# Substitutions in a minibinder against molybdopterin synthase

The target was the molybdopterin synthase catalytic subunit from Pseudomonadota.

Target sequence: MIRVVVQTAAFDLAGEMERLSQISENVGGMSVFMGQVRAQGDGLESLTLEHYPGMTEKVLTTLAEEAGTRFSLLGCTVVHRVGTMRVGEPIVFVGTASGHRAEALQATSFLIDRLKTGAPFWKCERFTDGRKRWVEARDTDDEAAALWD

Starting binder: DKEEKKVKKVLKKMAKQLKKEIKKAKDHDERVAAKNALKVVKIAQKFNLVLFLKDNLKKQSATGKHAFQVFKILYELFYKFFQ

Computed backbone of the complex, before any changes:
Amino acid sequence: MIRVVVQTAAFDLAGEMERLSQISENVGGMSVFMGQVRAQGDGLESLTLEHYPGMTEKVLTTLAEEAGTRFSLLGCTVVHRVGTMRVGEPIVFVGTASGHRAEALQATSFLIDRLKTGAPFWKCERFTDGRKRWVEARDTDDEAAALWD
Amino acid sequence: DKEEKKVKKVLKKMAKQLKKEIKKAKDHDERVAAKNALKVVKIAQKFNLVLFLKDNLKKQSATGKHAFQVFKILYELFYKFFQ
């Protein structure tokens, strides 16, 4: 099972975990990553994500399918928010389910690393003083994704 | 298949031009938009979405001001190198 959703609304973390855990009686391991907006101590108030609609969903689906094949997953869920999110709000849910824990854990790590540079998301930081800044991509994110090559 | 190969050549030219513009950009917003446009080109190449990109440049609805700027760069460069 591959489930990929790109949405502006908040997602139900517990609901996504339950759905994934119940896809098969053969699920023996499940790994979950949830990313959220972090304050970083610099006055960050909110994060806005823009993206390339259509392309984003296709890329995320391809990455989830690659993870499923590479790590023999029973299921893979990626829910990614776009739009404006305040500090503390969840941004992304990545869930993987497999027969054994090692594959699920590895697949989650693979997806997290590949998502950072592999999907067309663009982020703008808004600070408590009203200033906005579009964030430049970092080479370290590209390097982490390439380790899975 | 012939169209796909032609589009791949166009994307190669776009990537080279965008790298040049990124190095020469003096304005932060201009540099970030060029970097994000380059990211789209690289993603299209890596995930074999070159025809999706070609087919959707004109139809792309703006999801925000920055996305509109990125799509404009992609559209203008694509047609500069495409016949």

Every structure and binding outcome here came from computation rather than experiment.

## Variant 1: K39D+F52E+L74F

In the starting binder, the first baseline, K39 hydrogen-bonded to the target's A119 backbone, F52 lay against target Y52, G54, M55 and K58, and L74 grazed Y52. The variant underperformed badly in silico.

None of the new residues held a steady contact. Acidic side chains probably replaced neither lysine's hydrogen-bond donor nor phenylalanine's nonpolar surface.

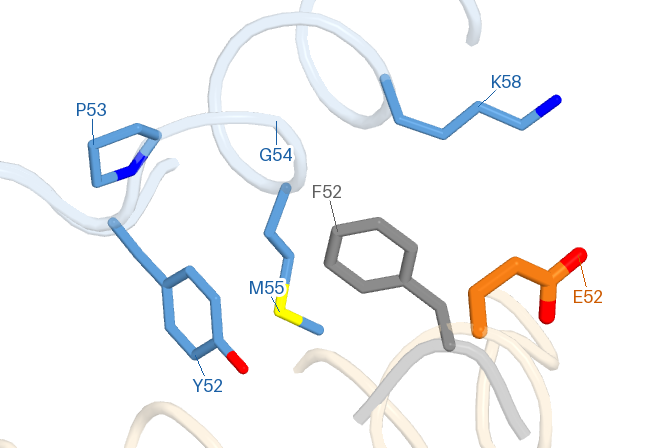
F52E near target Y52, M55 and K58, with the old side chain gray, the new orange and target residues blue. Dashes in these pictures mark polar contacts in a single prediction; the text goes by what most predictions agree on, which may be fewer bonds.

## Variant 2: R31Q+F71L

Binder R31, on helix 2, formed a salt bridge with target E136, while F71, on helix 4, touched target Y52 and W122. Computed binding went down sharply.

No reliable pose emerged, possibly because charge pairing and aromatic packing were removed together.

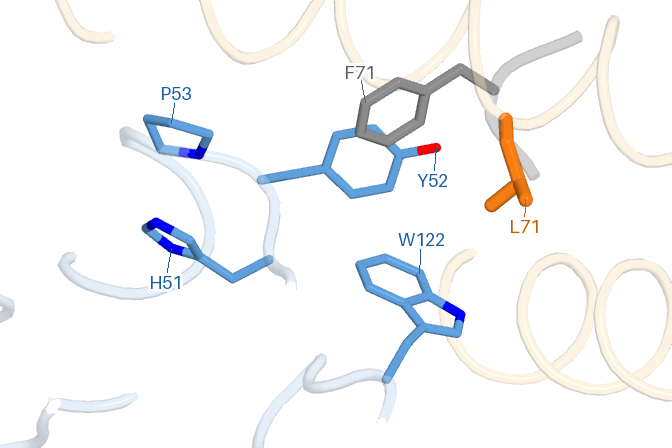
F71L beside target Y52 and W122.

## Variant 3: H28D+K65N

Binder H28 touched target R133 and hydrogen-bonded to E136 and the W134 backbone; K65 skimmed target E50. This pair came out far behind in the prediction.

N65 stayed marginal and D28 lost steady contact, perhaps repelled by the target's E136.

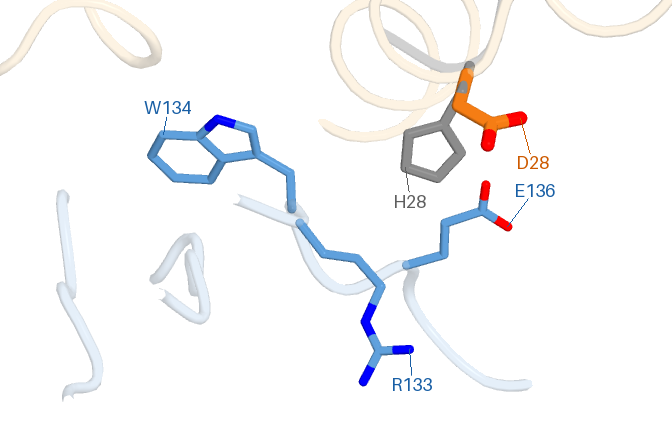
H28D with target R133, W134 and E136.

## Variant 4: N36M+L49F

Binder N36 rested on target W122, and L49, on helix 3, met target M55 and K58. Computed binding went down.

Both kept their partners and F49 added target V59, but binder H28 and F47 lost contacts. The extra bulk may have shifted helix 2.

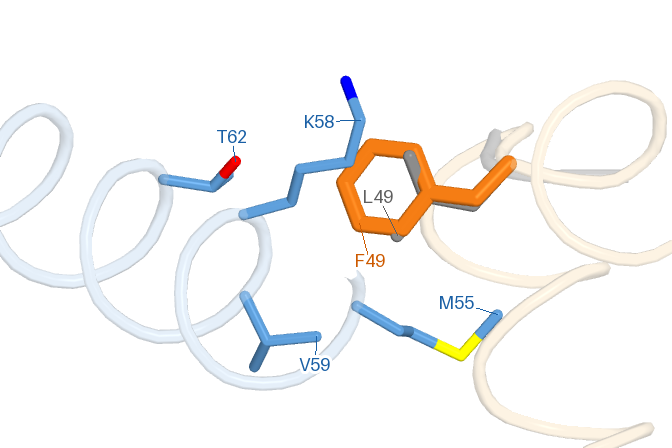
L49F among target M55, K58, V59 and T62.

## Variant 5: N56D+A62L

On the binder's helix 3, N56 only brushed target Y52, while loop residue A62 had no steady partner. The variant outperformed the start in silico and became the baseline.

D56 settled against Y52 and hydrogen-bonded to it, while L62 made no stable contact. A carboxylate accepts a tyrosine hydroxyl's hydrogen bond well, which plausibly outweighed contacts lost elsewhere, although neither substitution was tested alone.

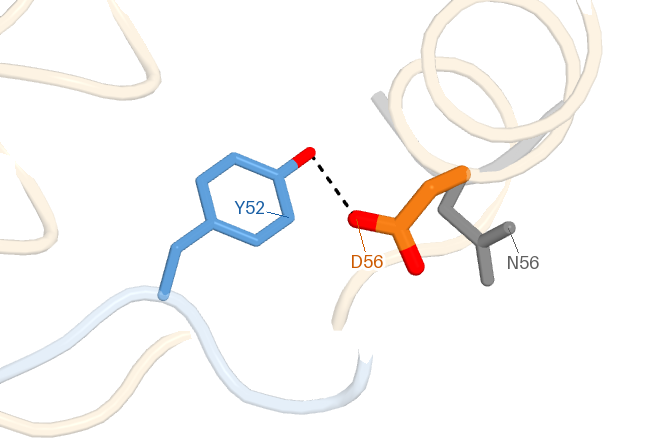
N56D beside target Y52.

## Variant 6: K35E+F52A+F71Y

Binder K35 formed a salt bridge with target E136, F52 covered target G54, M55 and K58, and F71 now grazed target Y52. Computed binding fell steeply.

The binder could not be placed confidently. Reversing a paired charge and removing a packing ring were both plausible causes.

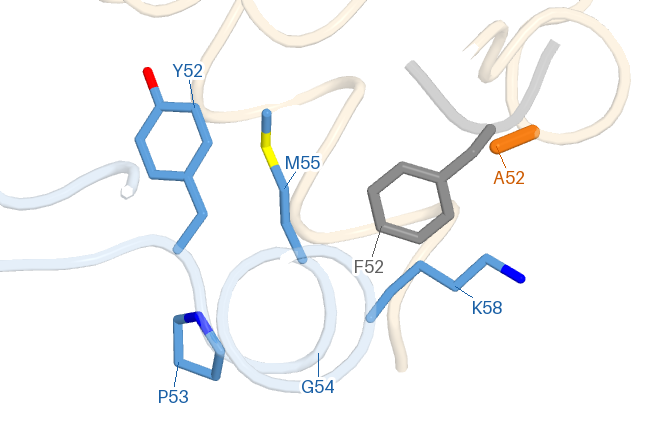
F52A near target G54, M55 and K58.

## Variant 7: K35F+D56W

These substitutions replaced binder K35, paired with target E136, and D56, hydrogen-bonded to target Y52. The prediction put the variant far behind.

F35 touched target A137 and W56 leaned on Y52, but both polar interactions vanished. Aromatic bulk was apparently a poor substitute.

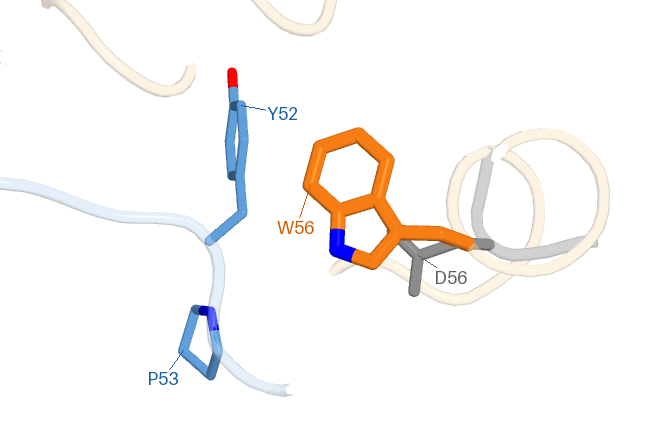
D56W with target Y52 and P53.

## Variant 8: K39V+L53I

Binder K39 reached target T117 and the A119 backbone, while L53 sat against target Y52 and M55. In silico, the variant underperformed severely.

No dependable pose was found. Valine's side chain cannot donate a hydrogen bond, and both β-branched replacements may have suited their helices less well.

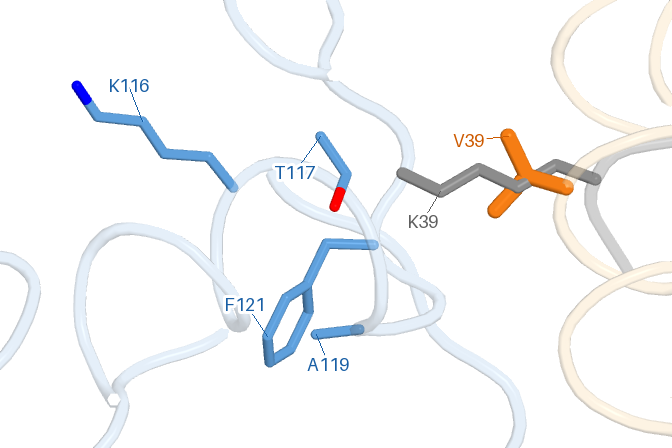
K39V near target T117, A119 and F121.

## Variant 9: D55K+K65E+A67G

Binder D55 had no steady partner. On helix 4, K65 grazed target E50, and A67 made a backbone hydrogen bond to E50 and touched target W122. Computed binding went up, and all three substitutions joined the baseline.

E65 gained a salt bridge to target K132 and a backbone hydrogen bond to E50. G67 kept its backbone bond, K55 stayed unengaged, and binder L62 reached W122. The new charge pair was a likely contributor, though it was not isolated.

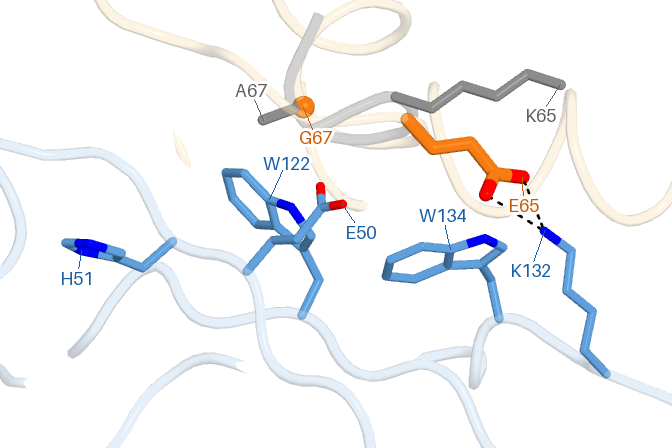
A67G and K65E with target E50, W122 and K132.

## Variant 10: V32A+G64R

Binder V32 nestled against target W134, V135 and E136, and loop residue G64 skimmed target E50. The variant came out behind the new baseline in the prediction.

A32 retained only W134, R64 grazed target P53, and binder L62 lost its aromatic partners. Reduced packing or a loop distorted by losing glycine could have been responsible.

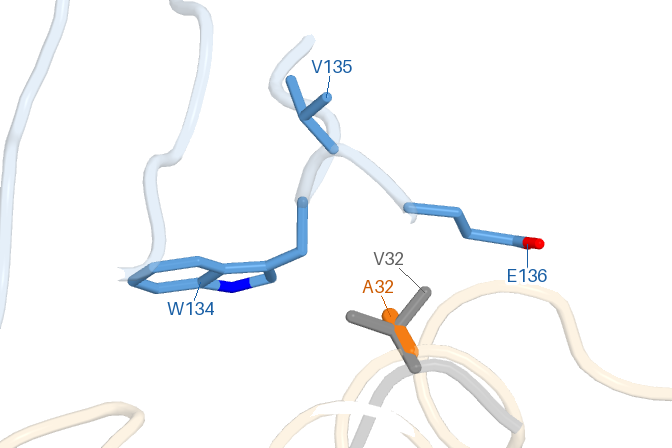
V32A against target W134, V135 and E136.

## Variant 11: D56L+E65R

Binder D56 hydrogen-bonded to target Y52, while E65 engaged target E50 and K132. Replacing both sent computed binding far down.

L56 touched target Y52 and M55 without the hydrogen bond. R65 had no steady contact, as might be expected of a positive charge near K132.

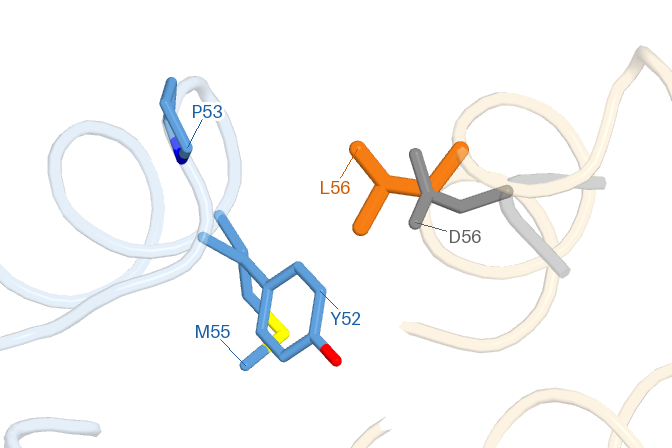
D56L near target Y52, P53 and M55.

## Variant 12: L49H+L62F

Binder L49 lay along target K58, and L62 spanned target Y52 and W122. The variant underperformed by a wide margin in silico.

H49 made only glancing contacts, F62 kept Y52 alone, and binder V40 and L53 lost target M55. Leucine's shape and nonpolar character seemed to fit better.

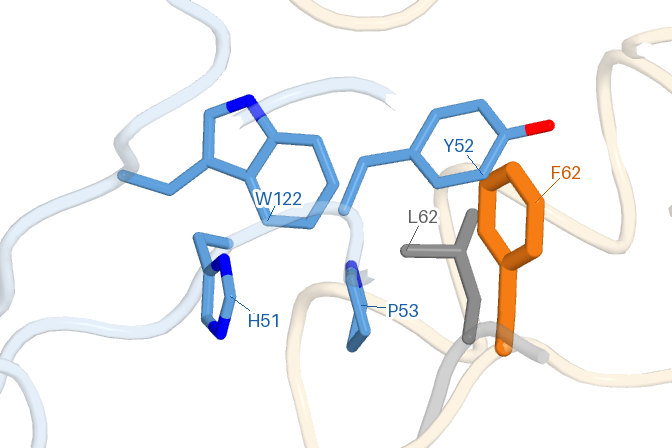
L62F with target Y52 and W122.

## Variant 13: R31A+E65D

Binder R31 and E65 formed salt bridges with target E136 and K132, respectively. Computed binding dropped.

Both bridges disappeared, and D65 merely brushed target E50. Aspartate kept the charge but was probably too short, though its effect could not be separated from that of R31A.

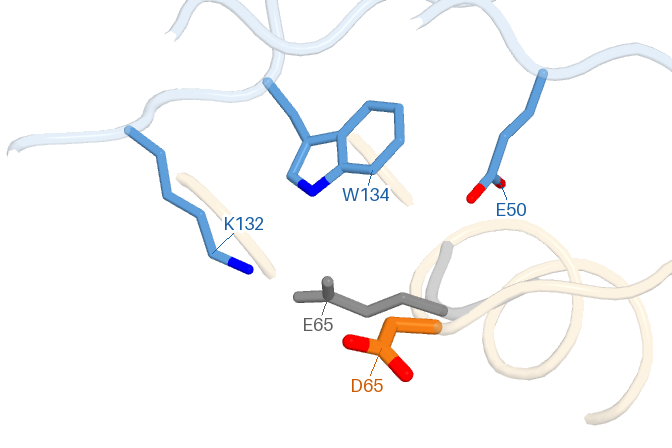
E65D near target E50, K132 and W134.

## Variant 14: G64Y+H66F+L74Y

Binder G64 and L74 grazed target E50 and Y52, respectively. H66 touched target W122 and W134, with a backbone hydrogen bond to E50. The variant finished far behind in the prediction.

Y64 spread over target E50, H51 and P53, F66 kept histidine's partners, and Y74 stayed peripheral. However, binder L62 lost its packing and E65 sat near the like-charged E50, suggesting that the added contacts came with an unfavorable rearrangement.

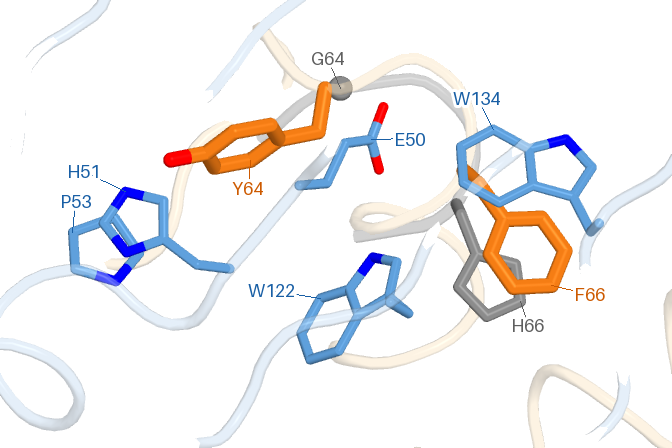
H66F and G64Y with target E50, H51, P53, W122 and W134.

## Variant 15: R31N+V70M

Binder R31 paired with target E136, while V70 scarcely reached target W122. The variant underperformed in silico.

M70 contacted target Y52 and W122, but N31 disengaged and binder L62 lost W122. The new packing apparently did not offset these losses.

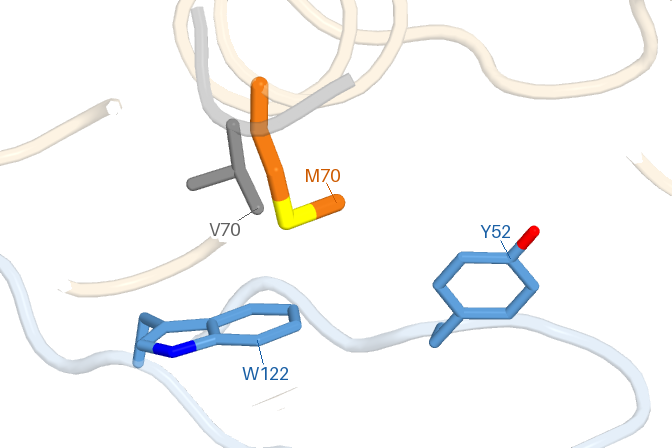
V70M beside target Y52 and W122.

## Variant 16: F47Q+S61F+H66T

Binder F47 covered target V59, T62 and L63, S61 brushed target P53, and H66 met target E50, W122 and W134. Computed binding went down.

T66 preserved those contacts, F61 found no steady partner, and Q47 only skimmed V59 and T62. Placing a polar amide on that largely hydrophobic patch was a likely cost.

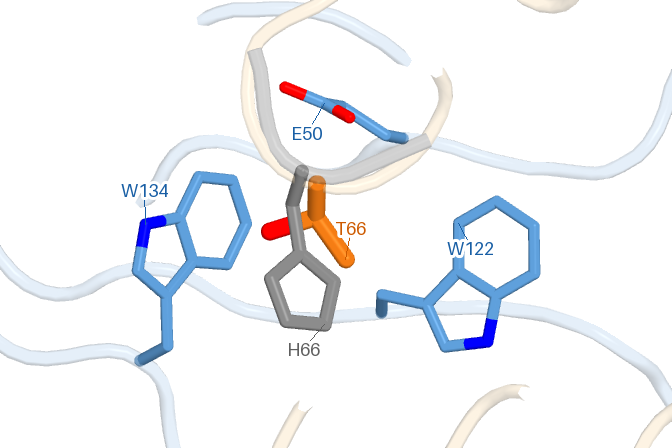
H66T with target E50, W122 and W134.

## Variant 17: L62F+E65K+L74Y

Binder L62 touched target Y52 and W122, E65 engaged target E50 and K132, and L74 grazed Y52. The prediction left this variant far behind.

F62 and Y74 had no stable contacts, K65 only skimmed target H51 and P53, and helix 4 lost its backbone hydrogen bonds to E50. Charge reversal near K132 may have helped dislodge the segment.

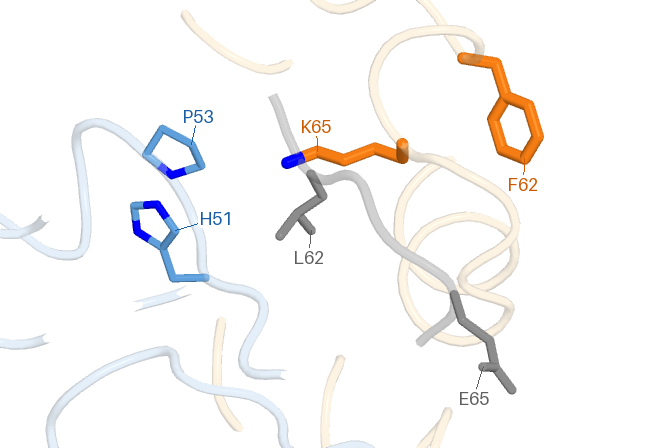
E65K and L62F near target H51 and P53, with the old binder laid onto the new pose.

## The resulting design

Variant 9 was the best overall. Carrying D55K+N56D+A62L+K65E+A67G, it outperformed the starting binder in silico.

Final sequence: DKEEKKVKKVLKKMAKQLKKEIKKAKDHDERVAAKNALKVVKIAQKFNLVLFLKKDLKKQSLTGEHGFQVFKILYELFYKFFQ

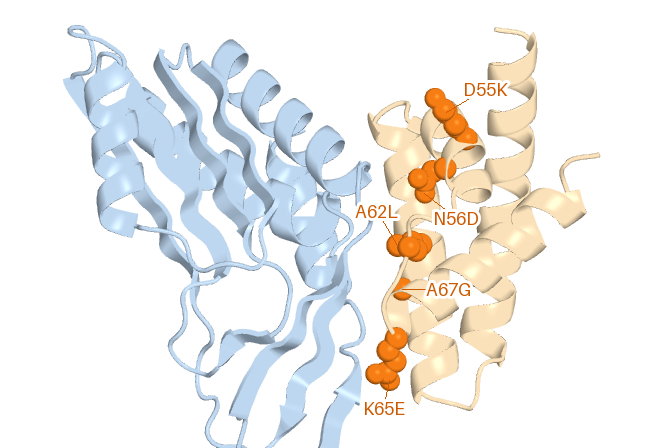
The final complex, with the target pale blue, the binder pale orange and changed side chains as orange spheres.

## What this target wants from a binder

Because substitutions always came in groups, preferences at single positions remained inferences.

The predictions favored matched polar partners: positive R31 and K35 for target E136, D56 for target Y52, and glutamate's charge and reach at binder position 65 for target K132. Binder H28 and K39 supplied hydrogen bonds to the target's backbone, while the backbone of binder residues 65–67 held target E50.

They also favored well-fitted nonpolar side chains: binder V32 on target W134; V40, I43, F52 and L53 around target M55; F47 on target V59, T62 and L63; and L62 across target Y52 and W122.

The changes to avoid, by these predictions, were removing or reversing paired charges, shrinking packing residues or making them polar, and adding bulky side chains to the binder's loop at positions 61–64. Extra contacts repeatedly failed to raise computed binding when established ones were lost.